User: What is the target?

Expert: It is a CopG family transcriptional regulator from Actinomycetes. The site is an exposed strand and the helices beside it.

User: These are the starting sequences.

Target: MVEQKKPGHRDRGRRRQLMSRVPDDQYAVYEAEAHKLGIPIGSYATMELAKLHKLPIPQYILDELKRAKERREAEAREAARDQIAGLDSLEGGRPLARSA

Minibinder: GSDKYVEFDFGQDDEDSKWIVLDIEDDGGGEEEWRKKVDPYIEAMKELMKKNEDKVKEIRKKKKKKS

Computed backbone of the complex, before any changes:
Amino acid sequence: MVEQKKPGHRDRGRRRQLMSRVPDDQYAVYEAEAHKLGIPIGSYATMELAKLHKLPIPQYILDELKRAKERREAEAREAARDQIAGLDSLEGGRPLARSA
Amino acid sequence: GSDKYVEFDFGQDDEDSKWIVLDIEDDGGGEEEWRKKVDPYIEAMKELMKKNEDKVKEIRKKKKKKS
């Protein structure tokens, strides 16, 4: 029987941690940027460092970015649906809700 | 040697600081190989801090006004 790594869950390859201590105001900048992207601050930092040194962006980060983008798009659809649902109480409401 | 993490301090801080955890691939080449992978990240971290310095200066200005 072949011992294989279990893909996807915790297994992003064998990884060791570089714990980077930064001044609080630097951390705040990175936290804000990561929040805009919807990914962990560590993933944001790793990605930016890879870019600066022309290293490959780890696939797990690309996956996090994809999922974060999908979440934002889903939230936008839900917000649009909530707006339409709010008008739905009058049945046929305002024509701006695609009355055609 | 075989520790699960390495610590680096990028800001000789005499003020508040926080930790960012970077997961760096260890392909089993040992400590020396892993450090070779880490060195570019350490250099890049210095560059990233410099690249964002304008934003940091704005934050520091706001902190000075509050203090």

How do they meet?

Expert: Two binder strands flank the target's Arg15–Pro23 strand, while a binder helix lies across its helices. All structures and outcomes here are computed predictions, not measurements. Substitutions are always in the binder, and the partners they contact belong to the target.

User: Binder Val21 rests against target Gln17 and Met19. Does Val21→Leu disrupt association?

Expert: Yes, association is predicted to suffer, and no reliable pose emerges. Valine's branching near the backbone probably suits this strand better. The starting design stays.

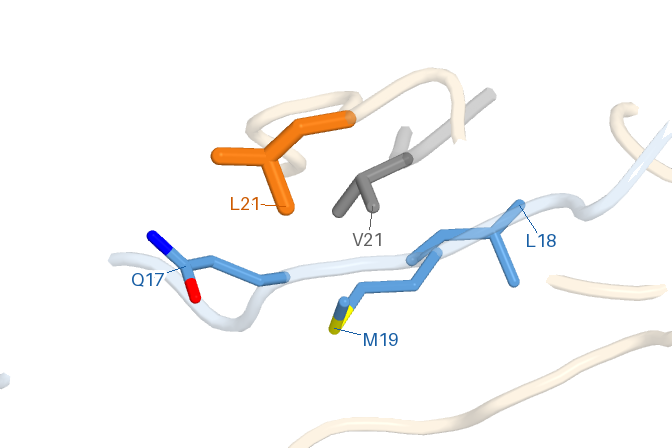
Val21→Leu near target Gln17, Leu18 and Met19, with the old side chain gray, the new one orange and target residues blue. Each close-up shows one of several predicted models, with close polar atoms joined by dashes; the description keeps to bonds found in a majority of the models.

User: Leu22 pairs backbones with Leu18 and touches Leu18, Gly42 and Ala45. Would you expect Leu22→Arg to help engagement?

Expert: No, it should hinder engagement. The pose becomes uncertain, plausibly because this nonpolar patch wants a hydrophobic partner.

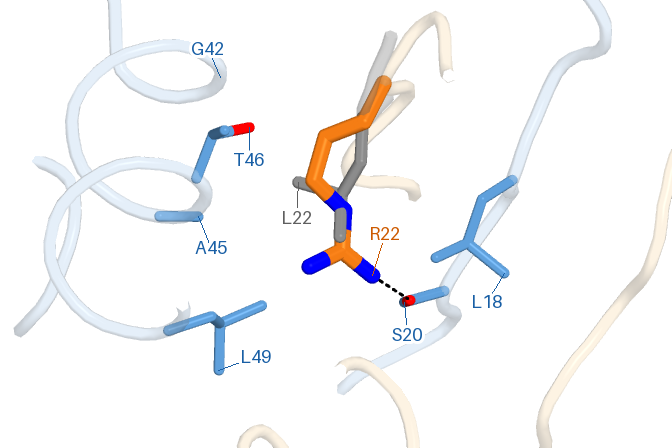
Leu22→Arg near target Leu18, Gly42 and Ala45.

User: Ile24 pairs with Arg16 and touches Leu18, Glu25 grazes Arg14 and Arg15, and Arg60 forms a salt bridge with Asp25. Does Ile24→His + Glu25→Lys + Arg60→His compromise recognition?

Expert: Yes, predicted recognition is compromised, with no dependable pose. Placing lysine near arginines or giving up the salt bridge could each contribute.

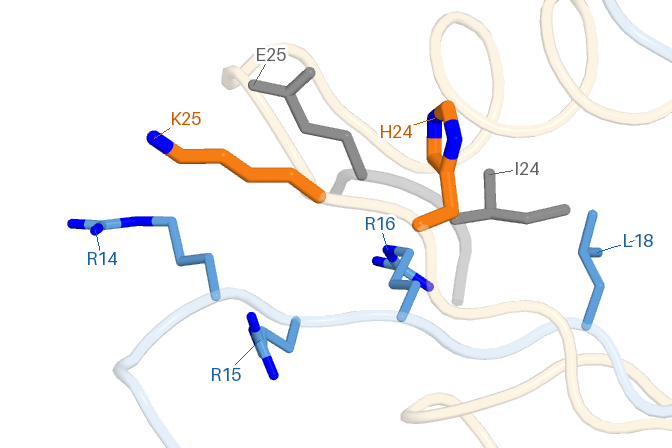
Ile24→His and Glu25→Lys near target Arg14, Arg15, Arg16 and Leu18.

User: Phe8 pairs with Met19 and Arg21, Asp27 has no lasting partner, and Ala44 contacts Leu49 and His53. Does Phe8→Tyr + Asp27→Pro + Ala44→Pro disrupt association?

Expert: Yes, the prediction is poorer and the placement uncertain. Proline at 44 may distort the binder's helix, though it is not tested alone.

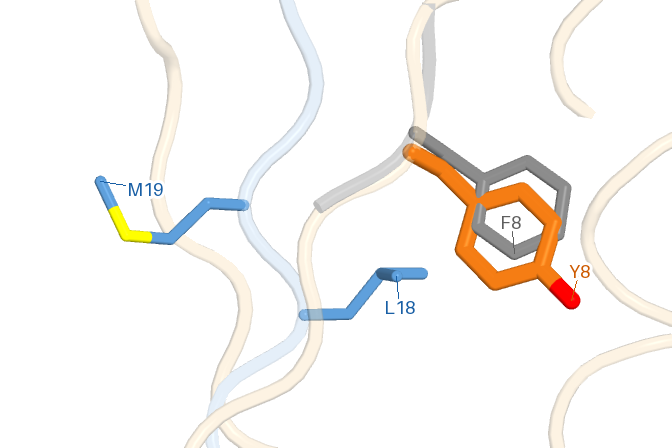
Phe8→Tyr near target Leu18 and Met19.

User: Phe10 lies against Ser20 and Val22, and Ile20 against Val22, Tyr27, Tyr30 and Ile41. Should Phe10→Tyr + Ile20→Lys help?

Expert: No, it should hinder engagement severely. No convincing pose remains, and a charge in that hydrophobic cluster is the likeliest problem.

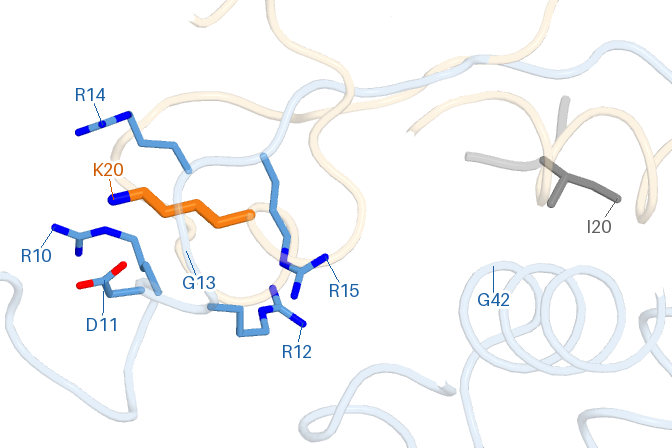
Ile20→Lys, overlaid on the earlier pose, with target Arg10 through Arg15 and Gly42.

User: Lys4 pairs with Gln17, Tyr41 touches Leu49 and Leu55, and Arg60 bridges to Asp25. Does Lys4→Arg + Tyr41→Phe + Arg60→Gln compromise recognition?

Expert: Yes, modelled recognition declines, without a trustworthy pose. The first two substitutions are conservative, so suspicion falls on losing the charge at 60.

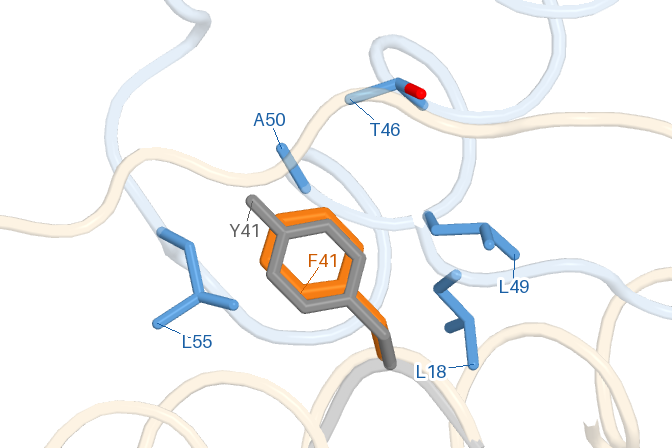
Tyr41→Phe near target Thr46, Leu49 and Leu55.

User: Asp26 contacts Arg14 and Arg16, Asp27 has no regular partner, and Val56 meets Asp25 and Gln26. Does Asp26→Met + Asp27→His + Val56→Leu disrupt association?

Expert: Yes, the predicted disruption is large, and the pose is unresolved. Removing acids near an arginine-rich stretch may hurt, as may extra bulk at 56.

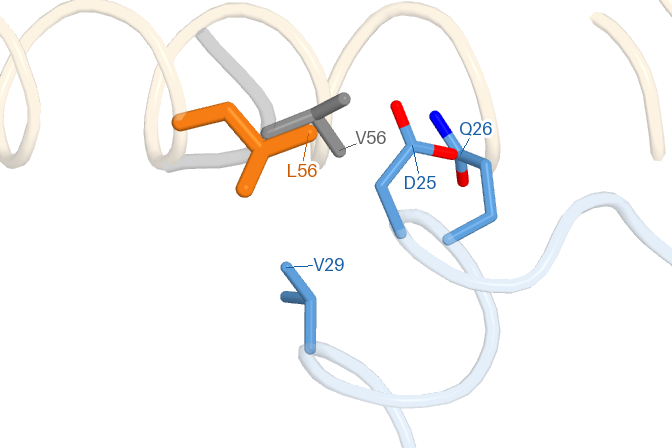
Val56→Leu near target Asp25, Gln26 and Val29.

User: Asp13 has no stable contact, and Val56 sits against Asp25 and Gln26. Would you expect Asp13→Glu + Val56→Ser to help?

Expert: No, predicted engagement seems unaffected. Glu13 stays free, while Ser56 keeps both neighbors and hydrogen-bonds to Gln26. A smaller residue apparently fits, but the pair is not kept.

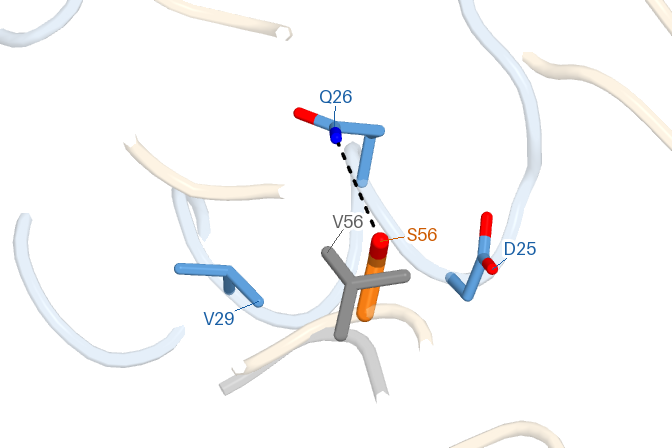
Val56→Ser near target Asp25, Gln26 and Val29.

User: Ile24 and Val38 touch Leu18, which Ile42 only brushes. Does Ile24→Trp + Val38→Arg + Ile42→Trp compromise recognition?

Expert: No, predicted recognition is about the same. Trp24 keeps the backbone bond to Arg16 and reaches Thr46 and Ala50, while Arg38 and Trp42 find no steady partner. New packing may offset what is lost at Leu18. The starting design remains the best design so far.

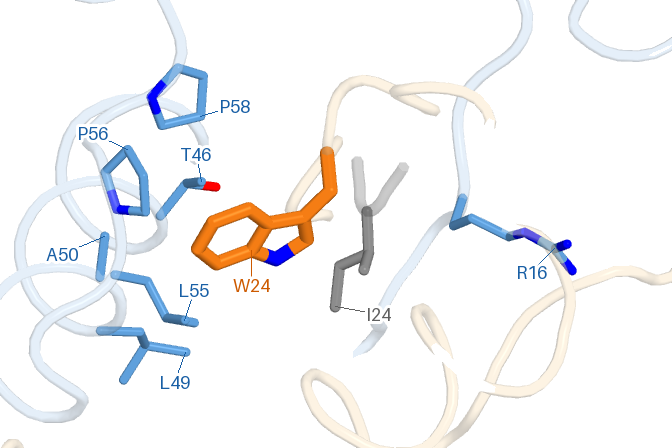
Ile24→Trp near target Arg16, Thr46 and Ala50.

User: Val21 contacts Gln17 and Met19, and Arg60 contacts Asp25. Does Val21→Leu + Arg60→Ile disrupt association?

Expert: Yes, severely in the prediction, leaving no credible pose. The drop exceeds that of Val21→Leu alone, suggesting that Arg60's salt bridge matters.

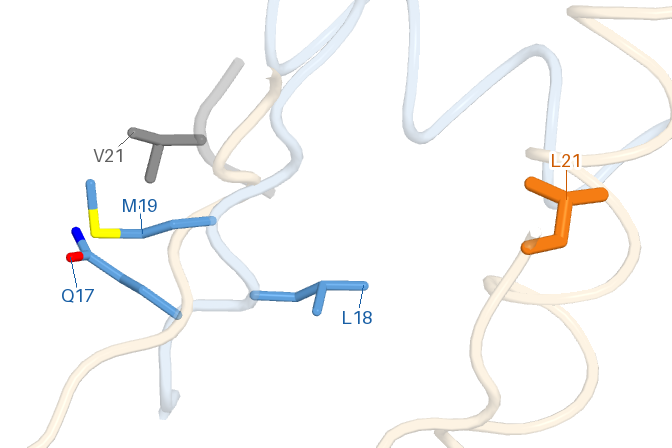
Val21→Leu, overlaid on the earlier pose, near target Gln17, Leu18 and Met19.

User: Phe8 pairs with Met19 and Arg21, Ile24 contacts Arg16 and Leu18, and Leu48 touches Tyr30, Leu49 and Leu52. Should Phe8→Tyr + Ile24→Leu + Leu48→Phe help?

Expert: Yes, it should help, and this becomes the best design so far. Tyr8 and Leu24 keep their backbone bonds, though Leu24 leaves Leu18. Phe48 adds Tyr44 and Glu48 to its partners. Its ring may fill that space better, but the three share the credit.

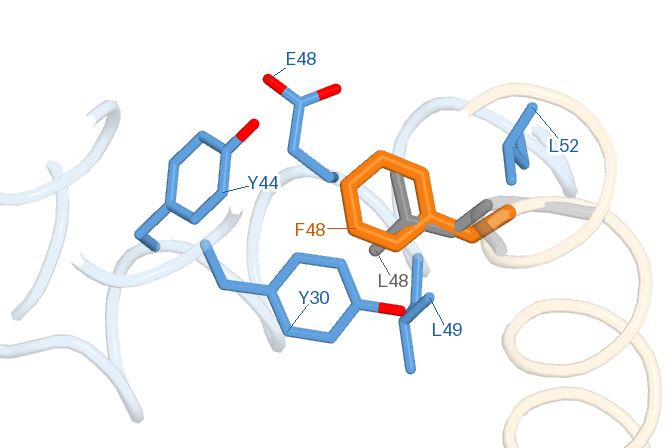
Leu48→Phe among target Tyr30, Tyr44, Glu48, Leu49 and Leu52.

User: Asp16 pairs with Asp24 despite their like charges, Ile20 occupies the cluster around Val22, and Asp23 hydrogen-bonds to Gln17. Does Asp16→Asn + Ile20→Asp + Asp23→Gly compromise recognition?

Expert: Yes, predicted recognition falls sharply, with no reliable placement. Burying a charge at 20 and loosening the strand with glycine probably outweigh any relief from repulsion.

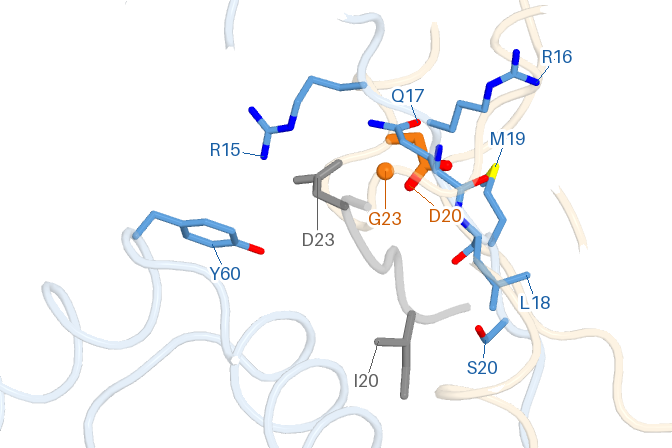
Ile20→Asp and Asp23→Gly, overlaid on the earlier pose, with target Arg15 through Ser20 and Tyr60.

User: Phe10 touches Ser20 and Val22, and Leu22 touches Leu18, Gly42 and Ala45. Does Phe10→Trp + Leu22→Ser disrupt association?

Expert: Yes, association is predicted to be much poorer, and the pose is in doubt. Serine probably leaves the nonpolar patch unfilled, and tryptophan may add crowding.

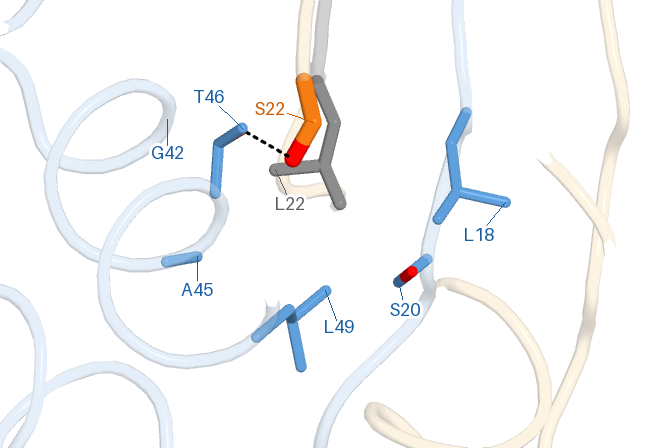
Leu22→Ser near target Leu18, Gly42 and Ala45.

User: Asp23 hydrogen-bonds to Gln17, and Pro40's backbone to His53. Would you expect Asp23→Glu + Pro40→Leu to help?

Expert: Yes, it should help, and both are carried forward. Glu23 trades Gln17 for a salt bridge with Arg15 and contact with Tyr60. Leu40 keeps the His53 bond and packs against Leu55. The longer acid, the added packing or a more regular helix could be responsible.

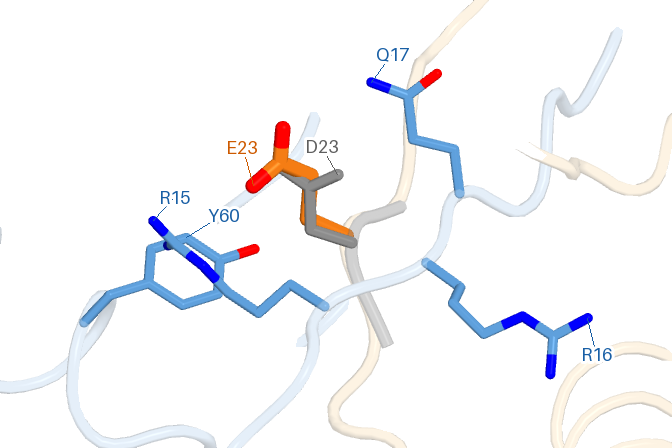
Asp23→Glu near target Arg15, Gln17 and Tyr60.

User: Val56 still meets Asp25 and Gln26. Does Val56→Ala compromise recognition?

Expert: No, predicted recognition improves, giving a new best design so far. Ala56 retains both contacts, and binder Ile59 now reaches target Ala28. Small, helix-friendly alanine probably lets the helix settle closer.

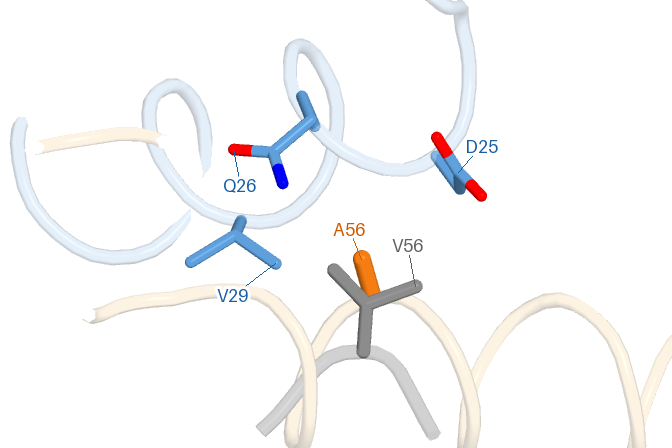
Val56→Ala near target Asp25, Gln26 and Val29.

User: Tyr5 lies on Gln17 and Met19, Gly11 skims Arg21 and Pro23, and Lys57 has no lasting partner. Does Tyr5→Ser + Gly11→Ala + Lys57→Ala disrupt association?

Expert: No, modelled association is essentially unchanged, and the set is not kept. Ala11 bonds to Arg21's backbone and packs against Arg21, Val22 and Pro23. Ser5 loses Met19, and Ala57 stays free. Gains and losses may cancel.

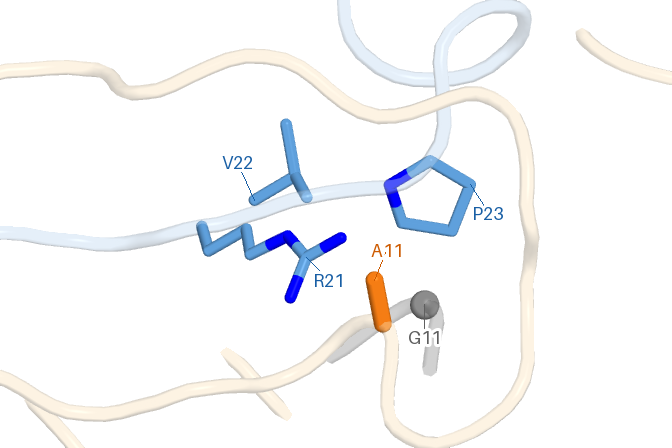
Gly11→Ala near target Arg21, Val22 and Pro23.

User: Asp9 forms a salt bridge with Arg21, Leu22 now touches Leu18, Ser20 and Gly42, and Ala44 touches Leu49 and His53. Should Asp9→Glu + Leu22→Ala + Ala44→Ser help?

Expert: No, it should hinder engagement greatly. Glu9 keeps the bridge and Ser44 adds a hydrogen bond to His53, but Ala22 retains only its backbone pairing. Lost packing is the likely cause, consistent with the other steps at 22.

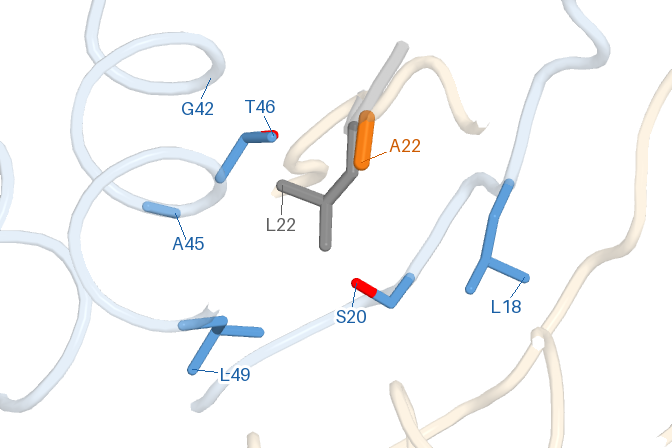
Leu22→Ala near target Leu18, Ser20 and Gly42.

User: Asp3 now has no steady contact. Does Asp3→Pro compromise recognition?

Expert: No, recognition looks unaffected in the prediction. Pro3 only grazes Arg16, so this position probably contributes little. The substitution is not kept.

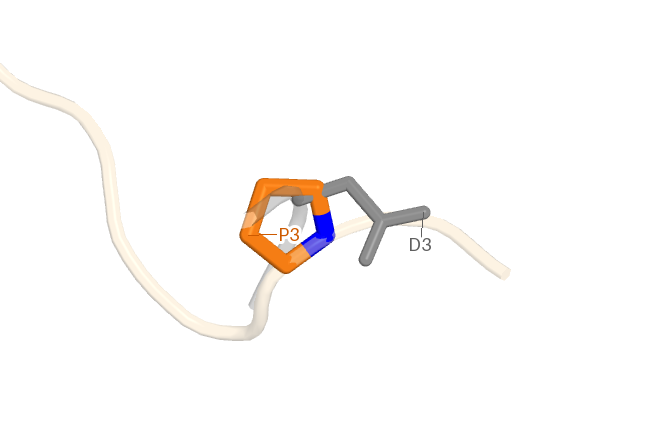
Asp3→Pro, with no target residue near enough to draw.

User: Ser2 has no regular partner, Tyr5 touches Gln17 and Met19, and Gly11 skims Arg21 and Pro23. Does Ser2→Pro + Tyr5→Ser + Gly11→Ala disrupt association?

Expert: No, association is predicted to improve, and all three are kept. Ala11 again engages Arg21, Val22 and Pro23, while Pro2 and Ser5 make no lasting contact. The contacts do not explain why this beats the similar step with Lys57→Ala.

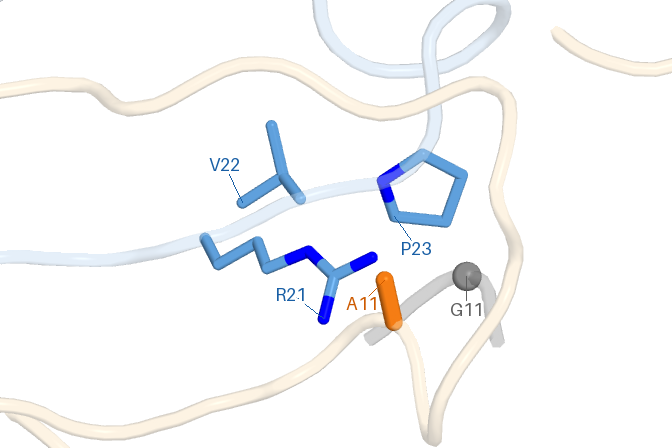
Gly11→Ala beside target Arg21, Val22 and Pro23.

User: Which design is best overall?

Expert: That last one, which is predicted to be far better than the start and has a confidently modelled interface. It carries Ser2→Pro + Tyr5→Ser + Phe8→Tyr + Gly11→Ala + Asp23→Glu + Ile24→Leu + Pro40→Leu + Leu48→Phe + Val56→Ala.

Final sequence: GPDKSVEYDFAQDDEDSKWIVLELEDDGGGEEEWRKKVDLYIEAMKEFMKKNEDKAKEIRKKKKKKS

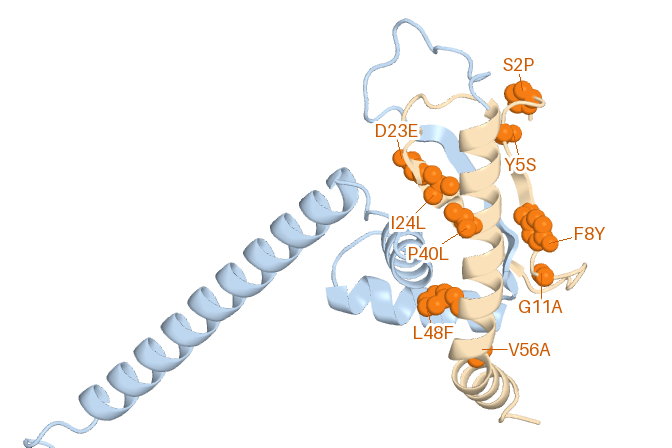
The final complex, with the target pale blue, the binder pale orange and side chains that differ from the start as orange spheres.

User: What does this target want from a binder?

Expert: The predictions favor backbone pairing on both sides of the target's strand, supported by hydrophobic side chains: binder Phe10 and Ile20 against target Val22, Val21 beside Met19, and Leu22 on Leu18. Around these, they favor binder acids at 9, 23 and 26 facing target arginines, and Arg60 opposite target Asp25. On the binder's helix, the preferred design has leucine at 40, an aromatic ring at 48 and a small alanine at 56.

They disfavor leucine at 21 and charged or small residues at 22. Charges at 20, proline at 44 and loss of Arg60 also look costly, though those are seen only in combination with other substitutions.